# Nanobody designs against a PqqD family protein

The target is a PqqD family protein from Hyphomicrobiales.

Target sequence, possibly a single domain of the protein: MPVDAQCLANSARAYAVSYRRIDGLECNELPEGCVVYDQAREQVHYLNRTATAVLDLCDGNRDADAIADLLQSVFSLPTPPRSDVADCLAALASQGLIEHRP

Starting nanobody (VHH), numbered sequentially along the chain, as is the target: EVQLVESGGGLVQAGGSLRLSCAASGRTLSTVTVGWFRQAPGKERTFVARIERFFGDTYYADSVKGRFTISRDNAKNTVYLQMNSLKPEDTAIYYCAADENDRPDDDYDYWGQGTQVTVSS

Predicted structure:
Amino acid sequence: MPVDAQCLANSARAYAVSYRRIDGLECNELPEGCVVYDQAREQVHYLNRTATAVLDLCDGNRDADAIADLLQSVFSLPTPPRSDVADCLAALASQGLIEHRP
Amino acid sequence: EVQLVESGGGLVQAGGSLRLSCAASGRTLSTVTVGWFRQAPGKERTFVARIERFFGDTYYADSVKGRFTISRDNAKNTVYLQMNSLKPEDTAIYYCAADENDRPDDDYDYWGQGTQVTVSS
């Protein structure tokens, strides 16, 4: 079963210029995360639950600080996970799954 | 190229403690899942513990829960395995391994050479 619409980037054209999932990704839920199929490159990526959550939040409307603040709230963390989010975003970008808009 | 070097192995009496280190070059360890595995003489290599990439969630084999702690020091690019309340059955070669993906199996991308841990009774 394909994952729900949360794995697909909303095509929000708001003025946020931070991080956006590329088009054409298909996310399939696993117990511990997801399998992301990049149709254009015919590549498969495995993401754990927290990396999946970061990818889901890359909707074109959020910068890294906003993602970290939201994850702090969602996971009830004592502080925003800014360093972990930055590392995860860099890895997702290097895998070609997201883009950063200045 | 990713290189993993284990250290901290040695001889220790039962009930003692030892801390293993896994230092990496060629990759930032927070961007890979790092696992410890061990292989006793004549036995298959088995999972001990792992720390997942990015947010650092940890997992342990039942045989070591409550006694072993895996941790990551990002400033030193090093993963540690703190082993307390050691038993003779913990005697093995301990391997550090790293995986660039979050696959649910133990087929990791990179492996160190191993460090011997010997627990005397």

All structures, and all gains or losses in binding described here, are computed rather than measured.

## 1. D102Y

The CDR3 edit D102Y diminishes predicted affinity relative to the parent, here the starting nanobody. Binder D102 lies against target L47 and N48, where a strand gives way to a short loop, and hydrogen-bonds to both the backbone and the side chain of N48. With tyrosine, the model finds no reliable binding pose. A bulky phenol probably cannot reproduce the close polar fit of a short carboxylate.

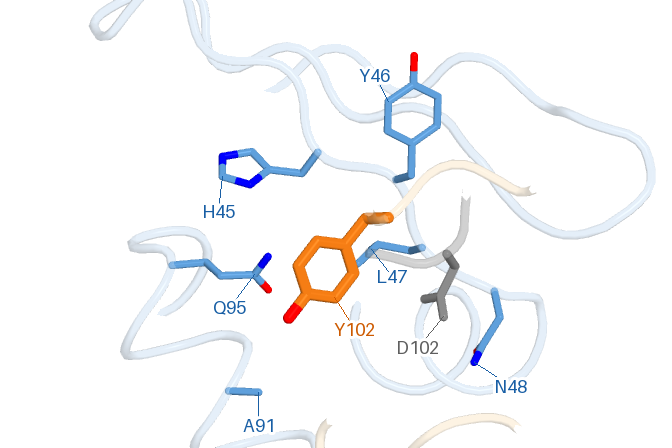
D102Y laid onto the parent's pose near target Y46, L47 and N48, with the old side chain gray, the new one orange and target residues blue. Here and below, any dashes link polar atoms that lie close in one sampled model; some don't hold up in repeat predictions, and the text doesn't count them.

## 2. N101L

Owing to N101L, also in CDR3, the complex is predicted to weaken. Binder N101 only grazes target Y46 and Q95, yet the leucine variant cannot be placed on the target with confidence. Such light contacts do not explain the loss. The asparagine may help shape the loop that presents D102.

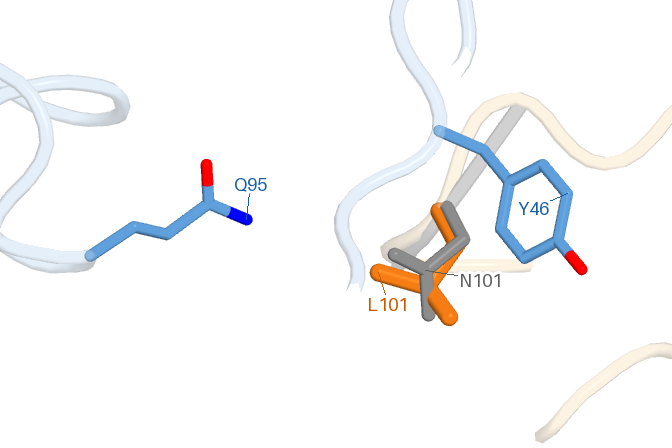
N101L beside target Y46 and Q95.

## 3. D102I

Variant D102I behaves as a compromised binder in the prediction. Isoleucine could in principle pack against target L47, as the aspartate does, but its branched hydrocarbon side chain cannot hydrogen-bond to N48. No dependable pose emerges, which suggests that hydrophobic contact is a poor exchange for those bonds.

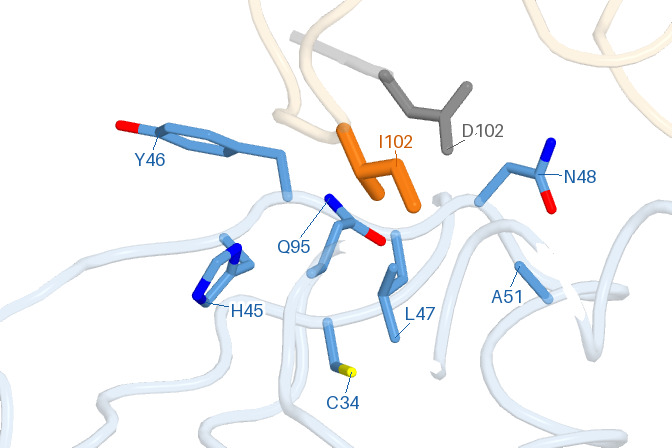
D102I superimposed on the parent's pose, with target Y46, L47, N48 and A51.

## 4. D102L

With D102L, computed affinity falls below that of the parent. Leucine is closer to aspartate in shape, branching at the same carbon, but has methyl groups in place of the oxygens. Its pose is also uncertain, so a similar outline appears insufficient without acceptors for target N48.

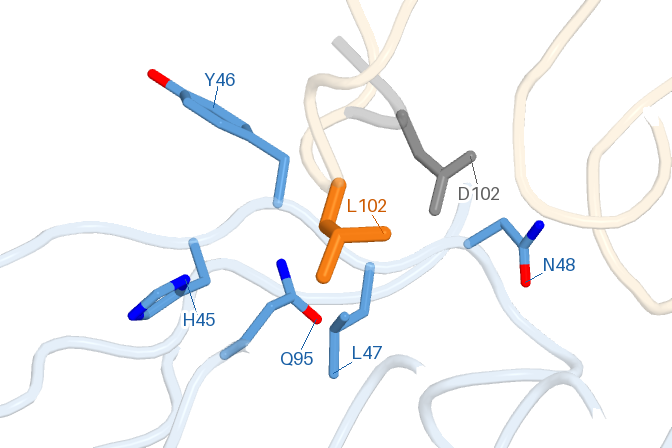
D102L overlaid on the parent's pose near target Y46, L47 and N48.

## 5. D102E

D102E weakens the modelled complex. Glutamate keeps the negative charge and the ability to accept hydrogen bonds, adding only a methylene, yet it yields no trustworthy pose. The likely inference is that reach matters along with chemistry: aspartate holds its carboxylate at a distance that suits target N48.

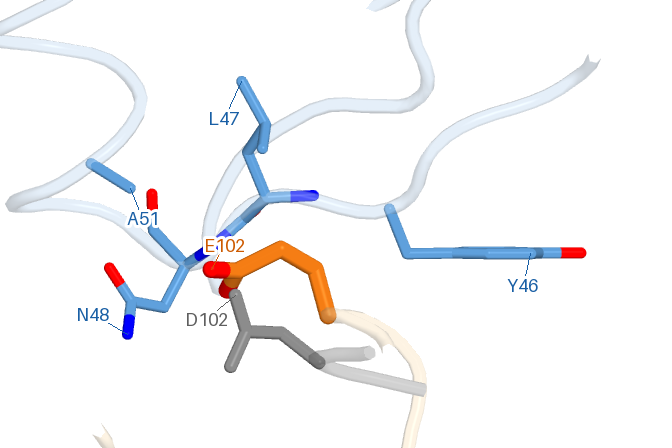
D102E placed on the parent's pose, with target Y46, L47, N48 and A51.

## 6. R103P

Variant R103P is predicted to be an improved binder and becomes the parent. In CDR3, R103 rests against the ring of target Y46, whereas proline makes only glancing contact with it. Direct contact therefore does not account for the gain. Proline restricts backbone rotation, and immediately after D102 it may hold the loop in a shape suited to the target strand.

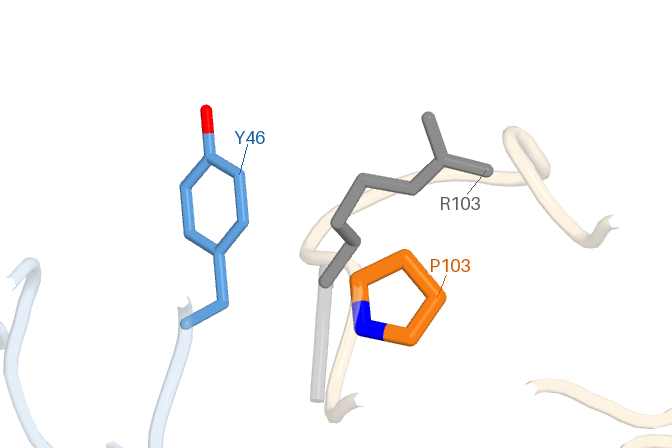
R103P next to target Y46.

## 7. D102A

Predicted affinity drops sharply with D102A. In the parent, which now carries P103, binder D102 makes a main-chain hydrogen bond to the backbone of target Y46, besides its packing on L47 and N48 and its bonds to N48. Alanine removes the carboxylate and leaves the pose unresolved. Since so small a residue is unlikely to clash, excess bulk cannot be the whole explanation for the losses at this position.

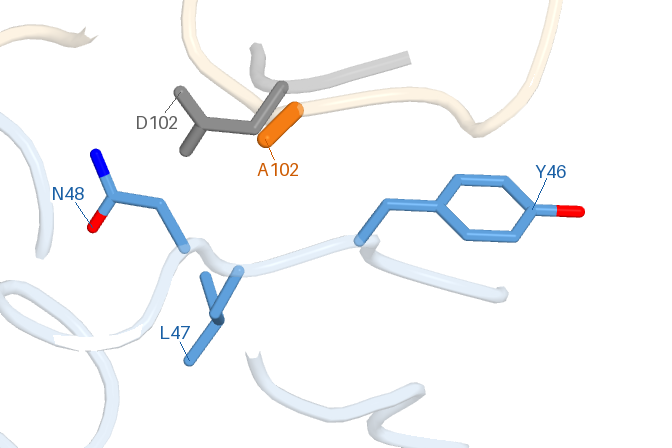
D102A with target Y46, L47 and N48.

## 8. D102N

Owing to D102N, the complex is expected to weaken greatly. Asparagine nearly matches aspartate in size, but is neutral and replaces an acceptor oxygen with a donor amide group. The model cannot settle on a pose for it. Together with the glutamate result, this suggests that the site at target N48 favors a side chain that is both short and tipped with a carboxylate.

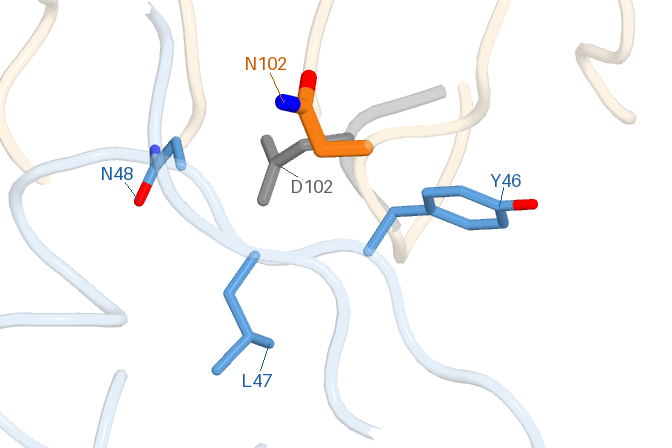
D102N with target Y46, L47 and N48.

## 9. R53N

Variant R53N, edited in CDR2, behaves as a severely compromised binder in the model. Binder R53 reaches the backbone of target Y46 with a hydrogen bond, on the same strand that CDR3 engages. The asparagine variant has no well-defined pose. Its shorter, neutral side chain may fail to span the gap, although the effects of lost length, charge and hydrogen bonding cannot be separated.

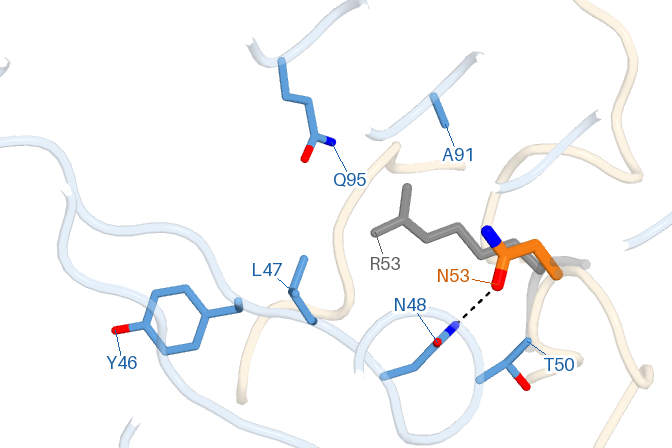
R53N among target Y46, L47, N48, T50, A91 and Q95.

## 10. F55L

The CDR2 edit F55L improves predicted affinity by a large margin and is carried forward with P103. In the parent, F55 packs against target T50, V54, L71, P81 and D84, a largely hydrophobic patch formed by helices and a loop. Leucine keeps T50, P81 and D84, but trades V54 and L71 for F75 and L77.

Its neighbors adjust too. Binder F54 gains contact with target T50 and leaves A51 and A91, while binder R53 loses its hydrogen bond to the Y46 backbone, so that bond is evidently dispensable in this arrangement. The smaller, more flexible leucine plausibly lets the tip of CDR2 settle into a better fit than the rigid ring allows.

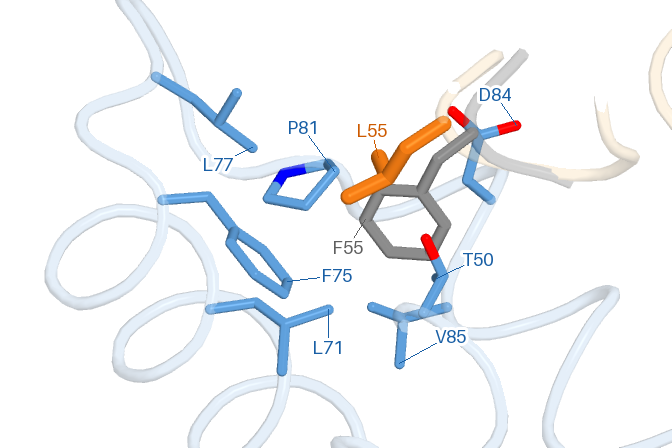
F55L among target T50, L71, F75, L77, P81 and D84.

## 11. D102W

D102W greatly weakens the predicted complex relative to the new parent. Binder D102 still packs against target L47 and N48 and hydrogen-bonds to the backbone and side chain of N48. Tryptophan gives no credible pose. Its indole is much larger and can donate a hydrogen bond but hardly accept one, making it a poor chemical substitute for the carboxylate.

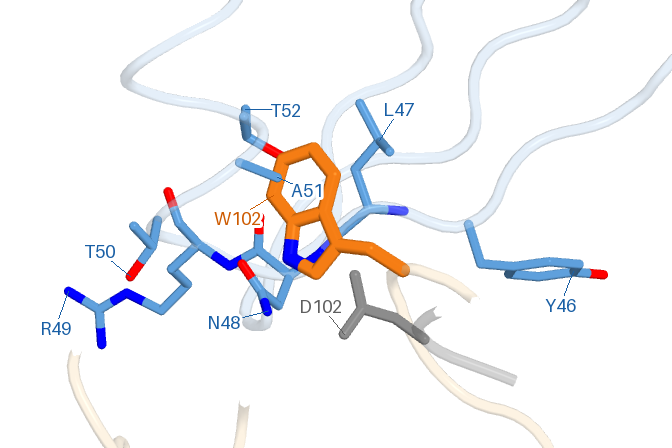
D102W laid onto the parent's pose near target L47, N48, R49 and T50.

## 12. D102E

Variant D102E, now on the parent carrying L55 and P103, is modelled as a much poorer binder. This time a pose is available to inspect. Glutamate retains a hydrogen bond to the side chain of target N48 but loses the bond to its backbone, and packs against Y46 and N48 instead of L47 and N48.

Elsewhere, binder P104 loses its packing on target Y46, and binder E52 comes close to the like-charged target E32. The extra methylene appears to disturb both the local bonding and the seating of the surrounding loops.

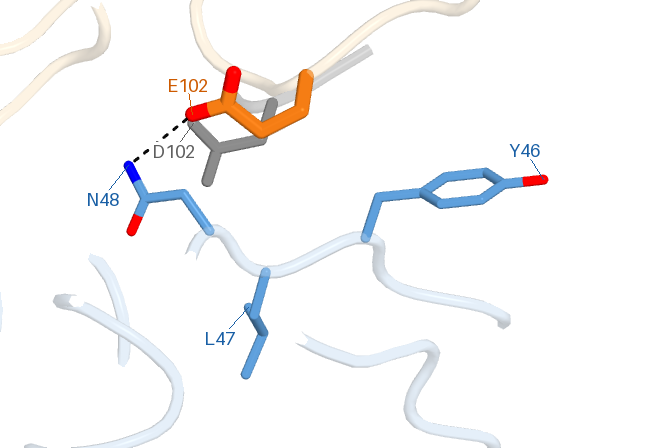
D102E with target Y46, L47 and N48.

## 13. D102L

On this same parent, D102L leaves computed affinity greatly diminished. The aspartate's hydrogen bonds to target N48 are again impossible for a hydrocarbon side chain, and the pose is again uncertain. The gains from L55 and P103 do not appear to make the polar anchor at position 102 expendable.

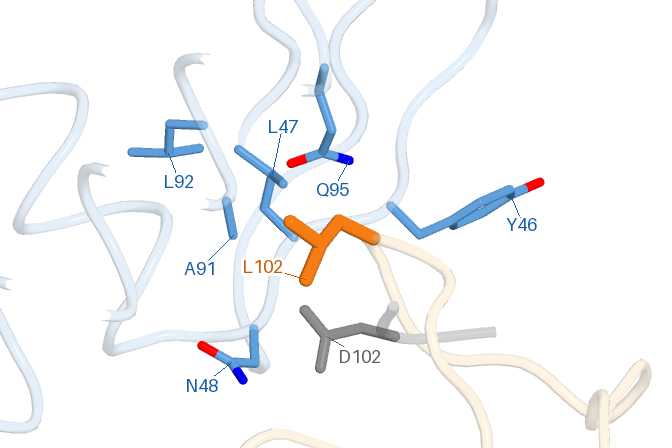
D102L overlaid on the parent's pose, with target Y46, L47, N48, A91, L92 and Q95.

## 14. E52D

Owing to E52D in CDR2, the complex is predicted to strengthen, and this variant becomes the parent. Glutamate and aspartate both pack against target N48, so the contacts offer no clear explanation. A shorter side chain might fit more neatly or keep its charge farther from target E32. That is tentative, because E52 lies close to E32 in the starting nanobody but shows no such contact in the immediate parent.

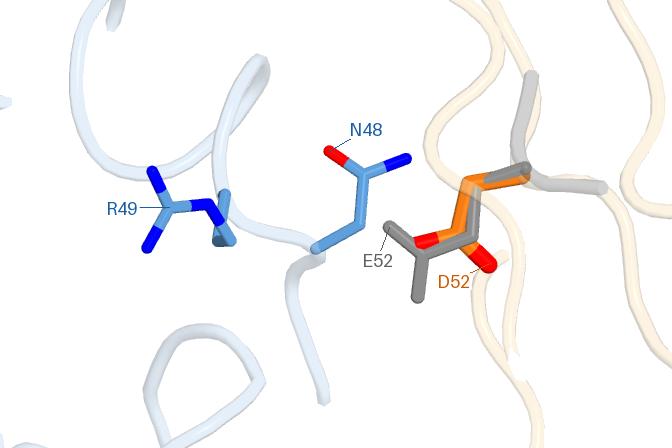
E52D beside target N48 and R49.

## 15. R50S

Variant R50S behaves as a far weaker binder in the prediction. Binder R50, at the start of CDR2, forms a salt bridge with E32 in a target loop. Serine is short and uncharged and makes no persistent contact with the target. Losing the ion pair probably contributes, and may leave E32 without a countercharge near the binder's acidic D52.

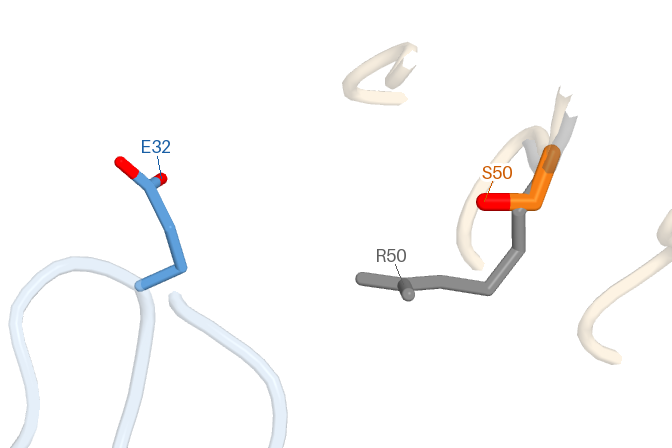
R50S with target E32.

## 16. R50K

Predicted affinity is greatly diminished by R50K as well. Lysine preserves both the positive charge and the salt bridge with target E32, so the presence of that contact does not explain the outcome. Arginine's flat guanidinium group offers a broader hydrogen-bonding edge than lysine's amine, and may pair better with E32 or support nearby binder residues. Charge alone appears insufficient here.

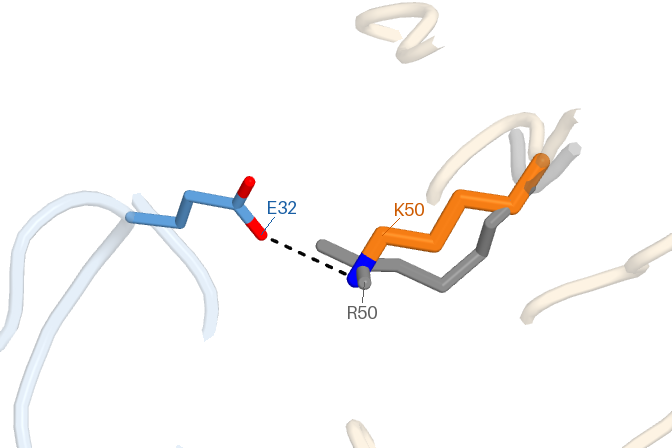
R50K with target E32.

## 17. D57G

D57G, in CDR2, weakens the computed complex. Binder D57 forms a salt bridge with R49, at the start of a target helix, whereas glycine has no side chain and keeps no stable contact. The lost charge pair is the simplest explanation, though added backbone flexibility close to L55 could contribute. The parent retains D57.

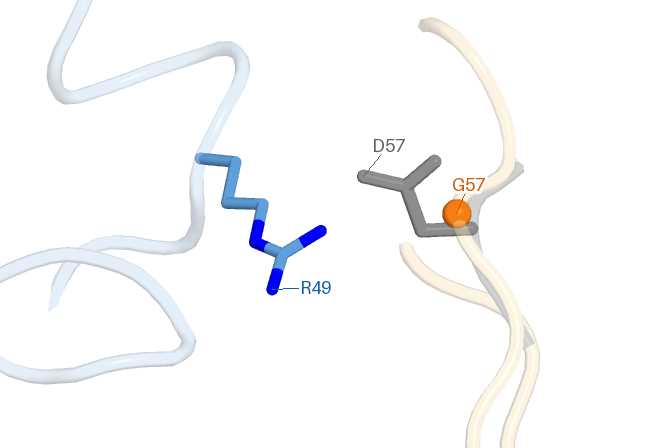
D57G with target R49.

## Overall best design

The best design is that of design 14, which combines R103P, F55L and E52D. It is predicted to bind far better than the starting nanobody, and its interface is modelled with confidence.

Final sequence: EVQLVESGGGLVQAGGSLRLSCAASGRTLSTVTVGWFRQAPGKERTFVARIDRFLGDTYYADSVKGRFTISRDNAKNTVYLQMNSLKPEDTAIYYCAADENDPPDDDYDYWGQGTQVTVSS

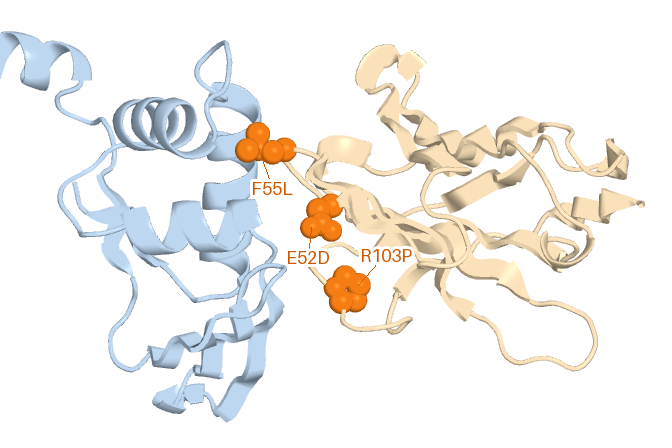
The whole final complex, with the target pale blue, the binder pale orange and the side chains that differ from the start as orange spheres.

## What the predictions favor

The predictions favor a binder that engages target N48 and its surroundings through CDR2 and CDR3. Binder position 102 calls for aspartate, which packs on L47 and N48 and hydrogen-bonds to the backbone and side chain of N48. Next to it, asparagine is preferred to leucine at 101 and proline to arginine at 103, possibly for loop shape, while binder P104 lies against target Y46.

In CDR2, aspartate is favored over glutamate at 52, and arginine over asparagine at 53, whose backbone hydrogen-bonds to target N48 in the final model. Position 55 suits the aliphatic leucine better than phenylalanine, against target T50, F75, L77, P81 and D84. Binder F54 covers target T50, D84, D87 and C88, and binder T31 and Y59 touch target D87 and E32 respectively, but these positions are untested. Complementary charges complete the interface, with binder R50 facing target E32 and binder D57 facing target R49.

The changes to avoid are replacing D102 with aromatic, aliphatic, neutral or longer acidic residues, shortening R53 to asparagine, and removing either salt bridge. Even edits that look conservative, such as D102E, D102N and R50K, lower predicted affinity, so the favored side chains match this target in length and geometry as well as in charge.